The target is a type II toxin-antitoxin system RelE/ParE family toxin from Methanosarcina.

Target sequence: MSFKVLIHPKVFEKVPVDRRDQIKDALQELKDPLPGGNKKEVKGSHKTVYRLRIGDFRILYEIDFERSEVLVFNIITAEQAHKKYNRFK

Starting nanobody binder, numbered sequentially along the chain: EVQLVESGGGLVQPGGSLRLSCAASGFTFSNSGMGWFRQAPGQEREFVAWIRASDGTTYYSDSAKGRFTISRDNAKNTVYLQMNSLKPEDTGVYFCAKRIRPKGSNSVYYSWGQGTQVTVSS

Structure prediction before any mutation:
Amino acid sequence: MSFKVLIHPKVFEKVPVDRRDQIKDALQELKDPLPGGNKKEVKGSHKTVYRLRIGDFRILYEIDFERSEVLVFNIITAEQAHKKYNRFK
Amino acid sequence: EVQLVESGGGLVQPGGSLRLSCAASGFTFSNSGMGWFRQAPGQEREFVAWIRASDGTTYYSDSAKGRFTISRDNAKNTVYLQMNSLKPEDTGVYFCAKRIRPKGSNSVYYSWGQGTQVTVSS
């Protein structure tokens, strides 16, 4: 089943120009957004978030099964993910 | 208040079957897509199955496809998961899920039940 992948342009524009083709290819993988391999659920509260690992990037997304849509709401580096993870200590 | 109560879990041998039920209340059941997730100890929660409200379309994880069947009974406000050909790797706590949409948000959130334990062991 193929999902429609939605991403706000501001999220994609954060990606360095020389990495954008790699990220574009990874976004095509999210047409099949289910967890497995490089796709995992990120532990949290009632808000269910998934991440796709691609090199030193993490693509953060949500799955709307009712609309068959994937919403990509952030793209961060592994360093940024570490800082964000430690933010609440 | 949304309430989801799972039942039907238990201990079963490999190759066996179980039928899980999720009794729902506190919302208009027929308008809500419903799903099942599972979590083994020390593991991330993983998607198992979803059934859409709008047209009854079903989605399954690769591990569930061909062995599990999600269904719903709108008259009983209940969603089911029929699990056949069970394997030890199916062991875990199975959670019923309902999508919720907080006011002012496009994000996808779930309400969860308390879960029901499924153990597949010889």
């Amino acid at each position: 089943m193929s999902f429609k992948v939605l991403i706000h342009p501001k999220v994609f524009e954060k990606v360095p120009v020389d990495r954008r083709d790699q990220i574009k290819d990874a976004l095509q993988e999210l047409k099949d957004p289910l967890p497995g391999g490089n796709k995992k659920e990120v532990k949290g509260s009632h808000k269910t978030v998934y991440r796709l690992r691609i090199g030193d990037f993490r693509i953060l997304y949500e799955i709307d099964f009712e609309r068959s849509e994937v919403l990509v709401f952030n793209i961060i580096t592994a360093e940024q993910a570490h800082k964000k993870y430690n933010r609440f200590k | 208040e949304v309430q989801l109560v799972e039942s039907g879990g238990g201990l079963v041998q490999p190759g066996g079957s179980l039928r899980l039920s999720c009794a729902a209340s506190g919302f208009t059941f027929s308008n809500s897509g419903m799903g099942w997730f599972r979590q083994a100890p020390g593991q991330e929660r993983e998607f198992v199955a979803w059934i859409r409200a709008s047209d009854g379309t079903t989605y399954y994880s690769d591990s569930a496809k061909g062995r599990f069947t999600i269904s719903r009974d709108n008259a009983k406000n209940t969603v089911y998961l029929q699990m056949n050909s069970l394997k030890p790797e199916d062991t875990g706590v199975y959670f019923c899920a309902k999508r919720i949409r907080p006011k002012g948000s496009n994000s996808v959130y779930y309400s969860w039940g308390q879960g029901t334990q499924v153990t597949v062991s010889s």

All structures here are predicted, and every effect on binding is judged from their computed interface scores rather than measured.

## Variant 1

Binder W50 and R52 in CDR2 rest on target F65, and R52 hydrogen-bonds to target S68 and the E66 backbone. In CDR3, V108 lies against target E62 and D64. What do the replacements W50F, R52H and V108T do?

Prediction: The variant is expected to be a weaker binder, so the starting design remains the incumbent, the best so far. No reliable pose emerges to show which replacement is responsible.

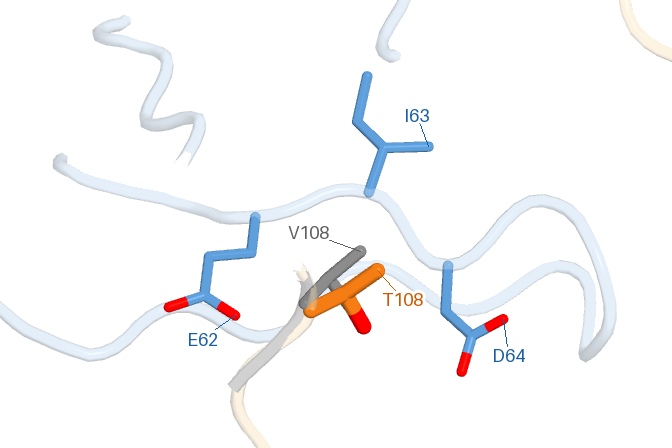
V108T overlaid on the earlier pose, with the old side chain gray, the new one orange and target E62, I63 and D64 blue. Here and below, any dashes link polar atoms that lie close in one sampled model; the text follows the consensus of the predictions, so the two can differ.

## Variant 2

In CDR3, S107 and the V108 backbone hydrogen-bond to target E62, while binder Y109 leans on target H46 and K47. How does the loop take S107Q, V108W and Y109T?

Prediction: The combination is inferior by the score, and its placement is uncertain. Tryptophan may be too large for the valine's space, though the other replacements could also matter.

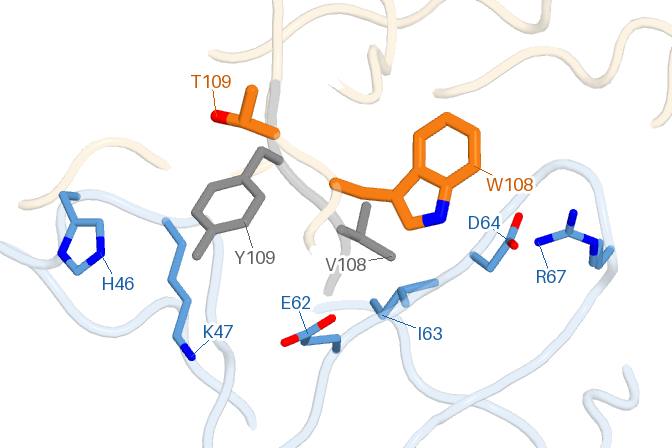
V108W and Y109T with target H46, K47, E62 and D64.

## Variant 3

Binder G33 in CDR1 grazes target E66. In CDR3, R101 sits near the like-charged target R67, and Y110 rests on target T48. What follows from G33L, R101H and Y110T?

Prediction: Together they are predicted to be deleterious. Without a dependable model of the complex, contacts cannot explain the loss.

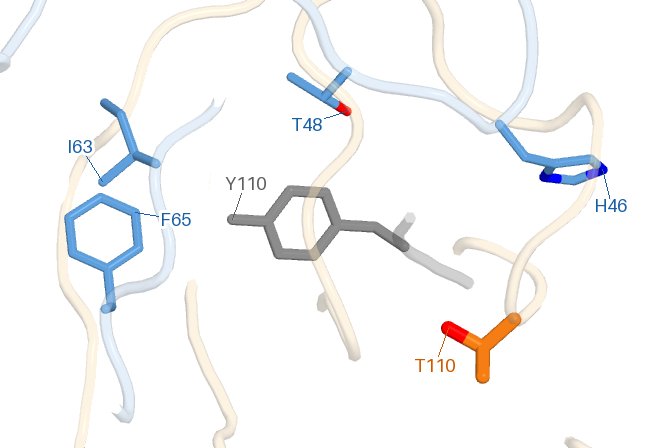
Y110T overlaid on the earlier pose, near target H46, T48, I63 and F65.

## Variant 4

Binder N31 in CDR1 has no stable contact. In CDR3, N106 brushes target E62 and L71, and Y109 lies against target H46 and K47. How do N31D, N106P and Y109H fare?

Prediction: The set is predicted to be about neutral and is not kept. Binder D31 stays free, P106 skims target L71, and H109 only just reaches target K47. The tyrosine's packing seems dispensable.

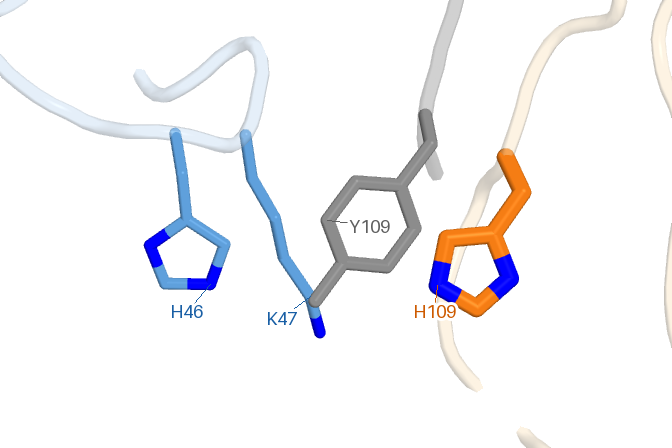
Y109H beside target H46 and K47.

## Variant 5

Binder R52 lies on target F65 and E66, hydrogen-bonding to the E66 backbone and S68, while binder Y109 meets target H46 and K47. What happens with R52K and Y109H?

Prediction: This variant is expected to be a stronger binder and becomes the incumbent. K52 retains the packing on target E66 and the bond to S68, H109 rests on target K47, and binder W50 gains a hydrogen bond to target E66. The slimmer lysine may let that glutamate settle against CDR2, but neither replacement is tested alone.

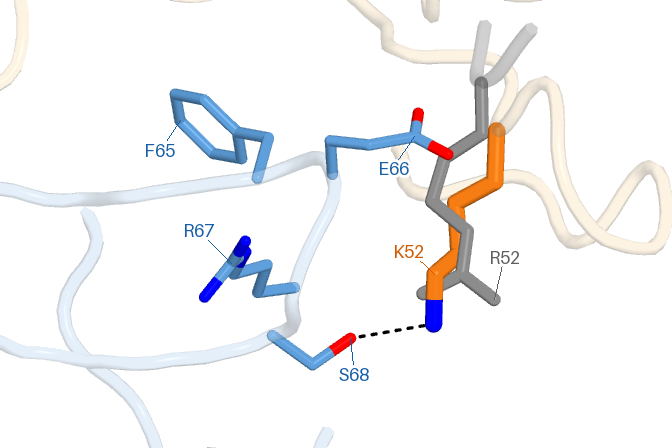
R52K with target F65, E66, R67 and S68.

## Variant 6

The binder's G33 backbone now hydrogen-bonds to target E66. In CDR2, K52 and Y59 both bond to target S68, and Y59 covers target M1 and F3. What is the effect of G33N, K52R and Y59R?

Prediction: The result is far inferior by the score, with no trustworthy pose. Crowding at binder position 33 and loss of the aromatic ring at 59 are both plausible causes.

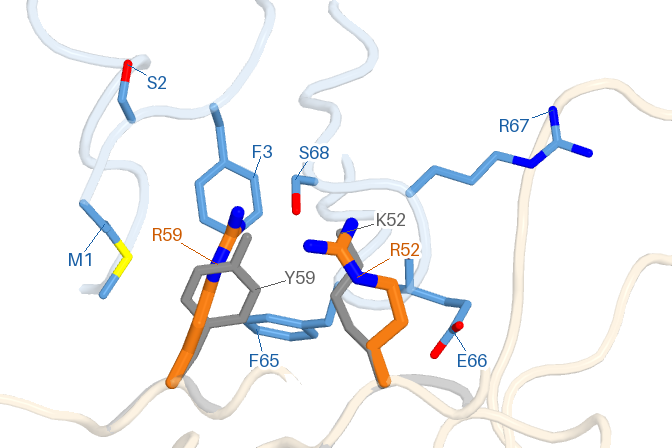
Y59R and K52R overlaid on the earlier pose, near target M1, F3, F65, E66 and S68.

## Variant 7

In CDR2, the S54 backbone hydrogen-bonds to target E66, and binder Y59 touches target M1, F3 and S68. Where do S54N and Y59H lead?

Prediction: The variant is roughly level by the score, and the incumbent stays. N54 hardly contacts target E66, while H59 keeps target M1 and the S68 bond but loses F3. A new hydrogen bond from binder Y110 to the target F65 backbone may compensate.

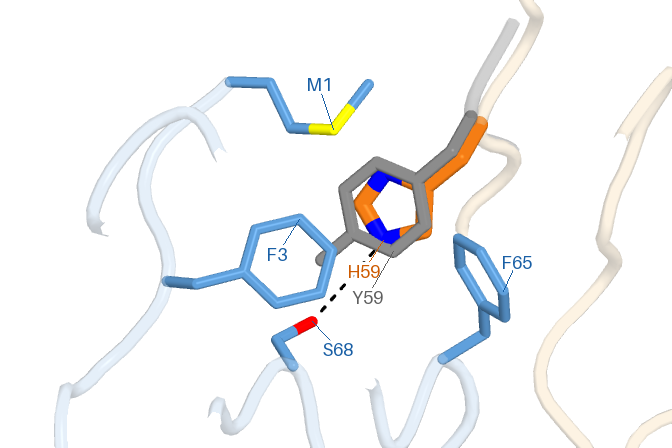
Y59H with target M1, F3, F65 and S68.

## Variant 8

Binder V108 nestles against the target strand at E62, I63 and D64, with its backbone bonded to E62. What does V108H do alone?

Prediction: It is predicted to be deleterious, and the binder cannot be placed confidently. A compact, branched valine probably fits this strand better than a larger polar ring.

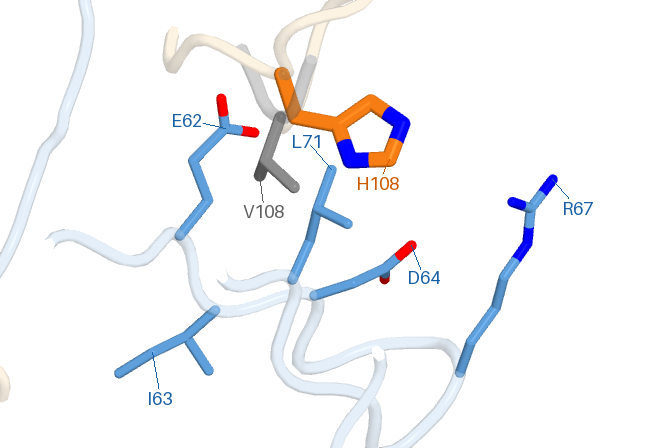
V108H near target E62, I63 and D64.

## Variant 9

Binder S107 hydrogen-bonds to target K47 in the incumbent, and binder V108 lies along target E62 to D64. How do S107K and V108Y compare?

Prediction: A much weaker binder is expected, with no convincing pose. The new lysine may repel target K47, and the tyrosine may crowd the strand.

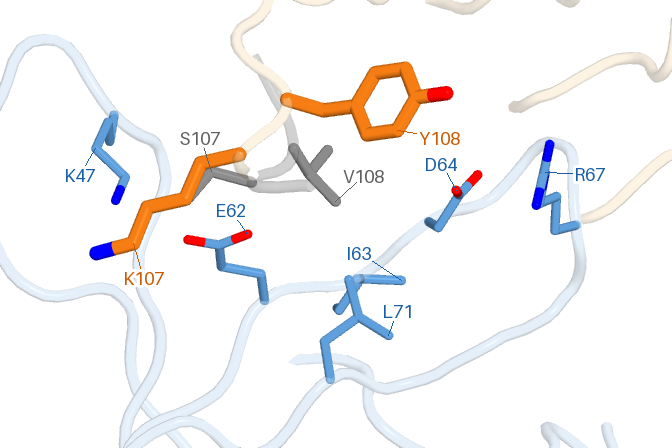
V108Y and S107K overlaid on the earlier pose, near target K47, E62, I63 and D64.

## Variant 10

Binder G33 reaches target E66 through a backbone hydrogen bond. What comes of G33L by itself?

Prediction: It is predicted to be strongly deleterious, and the docking becomes uncertain. Glycine, lacking a side chain, likely allows a close approach that leucine blocks. That would also fit variants 3 and 6.

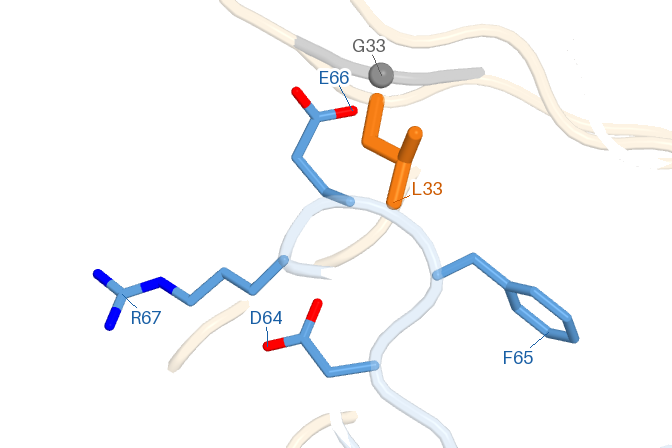
G33L overlaid on the earlier pose, near target D64, F65, E66 and R67.

## Variant 11

Binder W50 presses on target F65 and, like the binder's A53 backbone, hydrogen-bonds to target E66. Binder V108 lines target E62 to D64. What about W50I, A53N and V108K?

Prediction: This variant is far inferior by the score and has no reliable pose. Isoleucine cannot supply the indole's hydrogen bond, and lysine may fit poorly despite the nearby acids, but the effects cannot be separated.

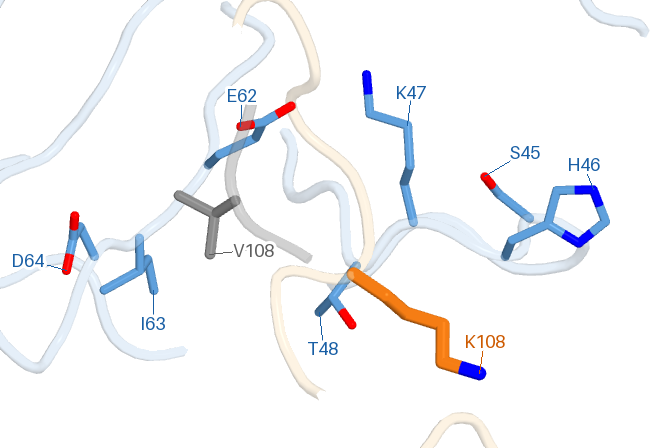
V108K overlaid on the earlier pose, near target K47, E62, I63 and D64.

## Variant 12

Binder Y110 hydrogen-bonds to the backbone of target I63 in the incumbent. How does Y110N fare?

Prediction: The replacement is predicted to be about neutral and is not adopted. N110 merely brushes target T48. Target E66 loses its bond to binder W50 but gains one to binder S54, plus packing from binder R99, which also nears the like-charged target R67. These shifts may cancel.

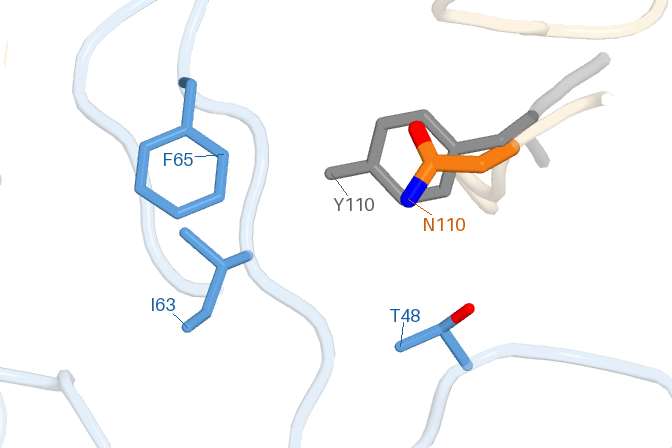
Y110N with target T48, I63 and F65.

## Variant 13

Binder R101 forms a salt bridge with target D64 while lying against the positively charged target R67. What does R101Y do?

Prediction: It is predicted to be beneficial and joins the incumbent. Y101 still rests on target R67, although the salt bridge goes, as does the packing of binder H109 on target K47. Relief from repulsion, with a ring to lie against the arginine, probably outweighs those losses. R101H in variant 3 came with G33L, which could have masked any benefit.

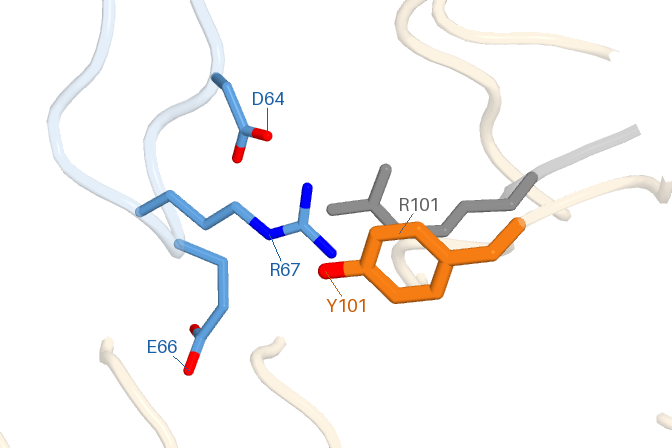
R101Y with target D64, E66 and R67.

## Variant 14

Binder K52 contacts target E66 and S68, binder N106 grazes target L71, and binder N31 has no steady partner. What results from N31D, K52R and N106D?

Prediction: The variant is expected to be a weaker binder. Contacts at these positions are essentially unchanged and do not explain the decline.

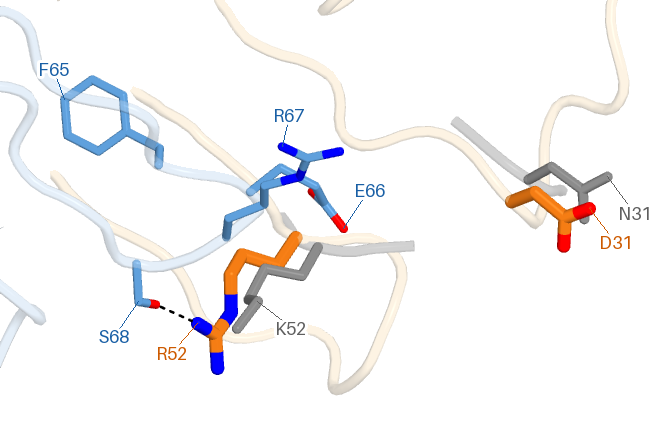
K52R and N31D with target F65, E66, R67 and S68.

## Variant 15

Binder A53 bonds to target E66 only through its backbone. Binder N31 remains free, and N106 skims target L71. How do N31D, A53H and N106P perform?

Prediction: The variant is superior by the score, and all three replacements carry forward. H53 keeps the backbone bond and adds a side-chain hydrogen bond to target E66, against which binder R99 now packs. Binder D31 and P106 add no contacts, making the histidine a plausible but unproven source of the gain.

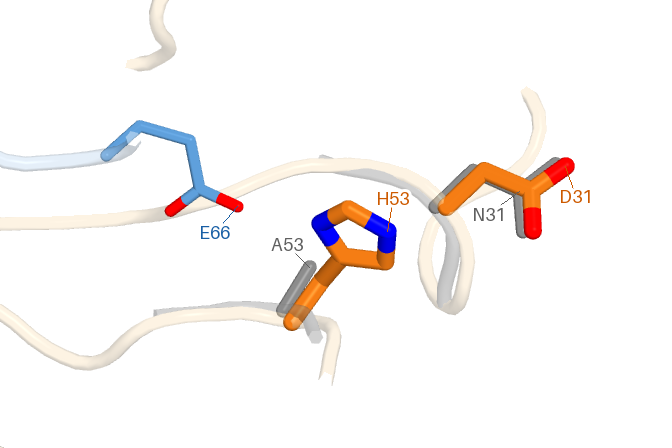
A53H and N31D with target E66.

## Variant 16

In CDR3, R99 forms a salt bridge with target D64 and leans on E66, while binder K52 contacts target E66 and S68. What do K52R and R99Y bring?

Prediction: The pair is predicted to be highly deleterious. Y99 spreads over target D64 to E66 and bonds to the I63 and F65 backbones, while binder R52 adds packing on target F65. However, the salt bridge disappears, binder V108 stops packing on target E62, and framework E44 loses its bond to the target G44 backbone. The charge pair may be worth more than the added contacts, though K52R could share the blame.

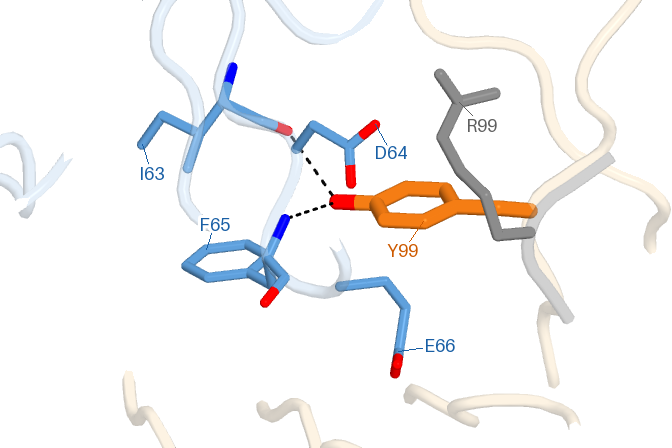
R99Y with target I63, D64, F65 and E66.

## Variant 17

Binder K52 and H53 both engage target E66, whereas P102 in CDR3 has no lasting contact. What happens with K52R, H53A and P102I?

Prediction: This is expected to be a far weaker binder. Target E66 gains backbone-mediated bonds with binder R52 and S54, but loses the histidine's side-chain bond and packing from binder W50 and R99. A looser enclosure of the glutamate may be responsible, and removing proline could also make CDR3 more flexible.

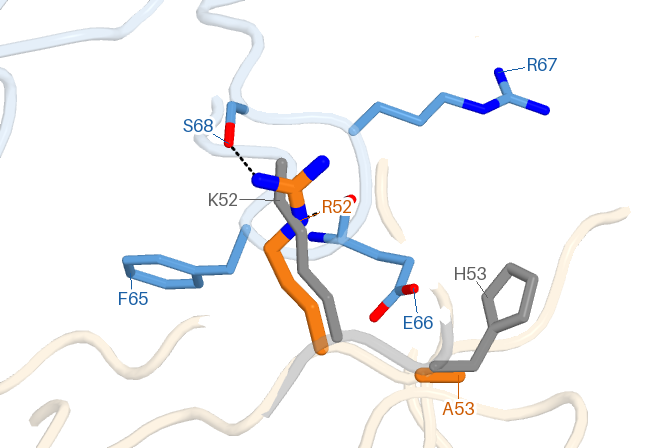
K52R and H53A with target F65, E66, R67 and S68.

## Variant 18

S32 in CDR1 and T57 in CDR2 make no steady contact, while binder S107 hydrogen-bonds to target K47. What is the effect of S32A, T57V and S107G?

Prediction: The variant is superior by the score and becomes the incumbent. Binder A32 and V57 still lack stable partners, and G107 only brushes target K47, E62 and L71. Contacts do not explain the gain, which might reflect loop shape.

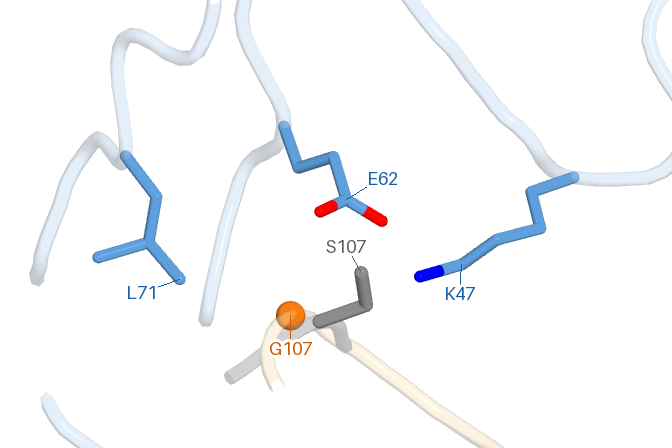
S107G with target K47, E62 and L71.

## The final design

Variant 18 is the overall best and is expected to be a far stronger binder than the start, with a confidently predicted interface. It carries N31D, S32A, R52K, A53H, T57V, R101Y, N106P, S107G and Y109H.

Final sequence: EVQLVESGGGLVQPGGSLRLSCAASGFTFSDAGMGWFRQAPGQEREFVAWIKHSDGVTYYSDSAKGRFTISRDNAKNTVYLQMNSLKPEDTGVYFCAKRIYPKGSPGVHYSWGQGTQVTVSS

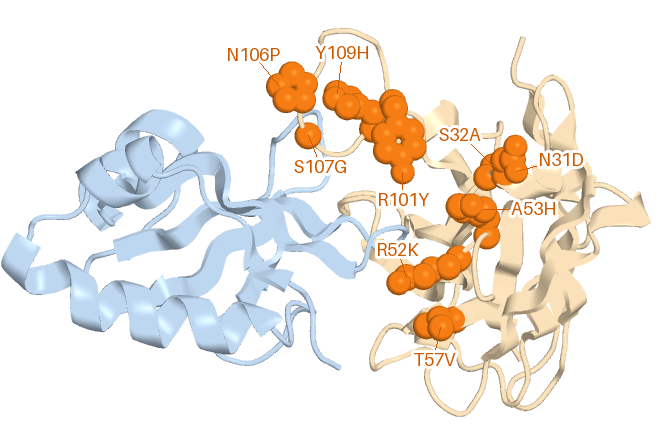
The final complex, with the target pale blue, the binder pale orange and side chains that differ from the start as orange spheres.

## What this target wants

The predictions favor a binder that closely follows target E62 to S68 and surrounds E66 with packing and hydrogen-bond donors. In the binder, that means tryptophan at 50 and histidine at 53, with lysine at 52 also bonding to target S68. Aromatic side chains cover the hydrophobic patch: framework F47 meets target L34 and F65, and binder Y59 meets target M1, F3 and F65.

In CDR3, the predictions favor arginine at 99 to pair with target D64, an uncharged aromatic at 101 against target R67, and a compact valine at 108 whose backbone bonds to target E62. Binder positions 109 and 110 appear more tolerant.

They argue against adding a side chain at binder G33, enlarging V108, or keeping a positive charge at 101. Every variant restoring arginine at 52 is also inferior by the score, although that replacement is never tested alone.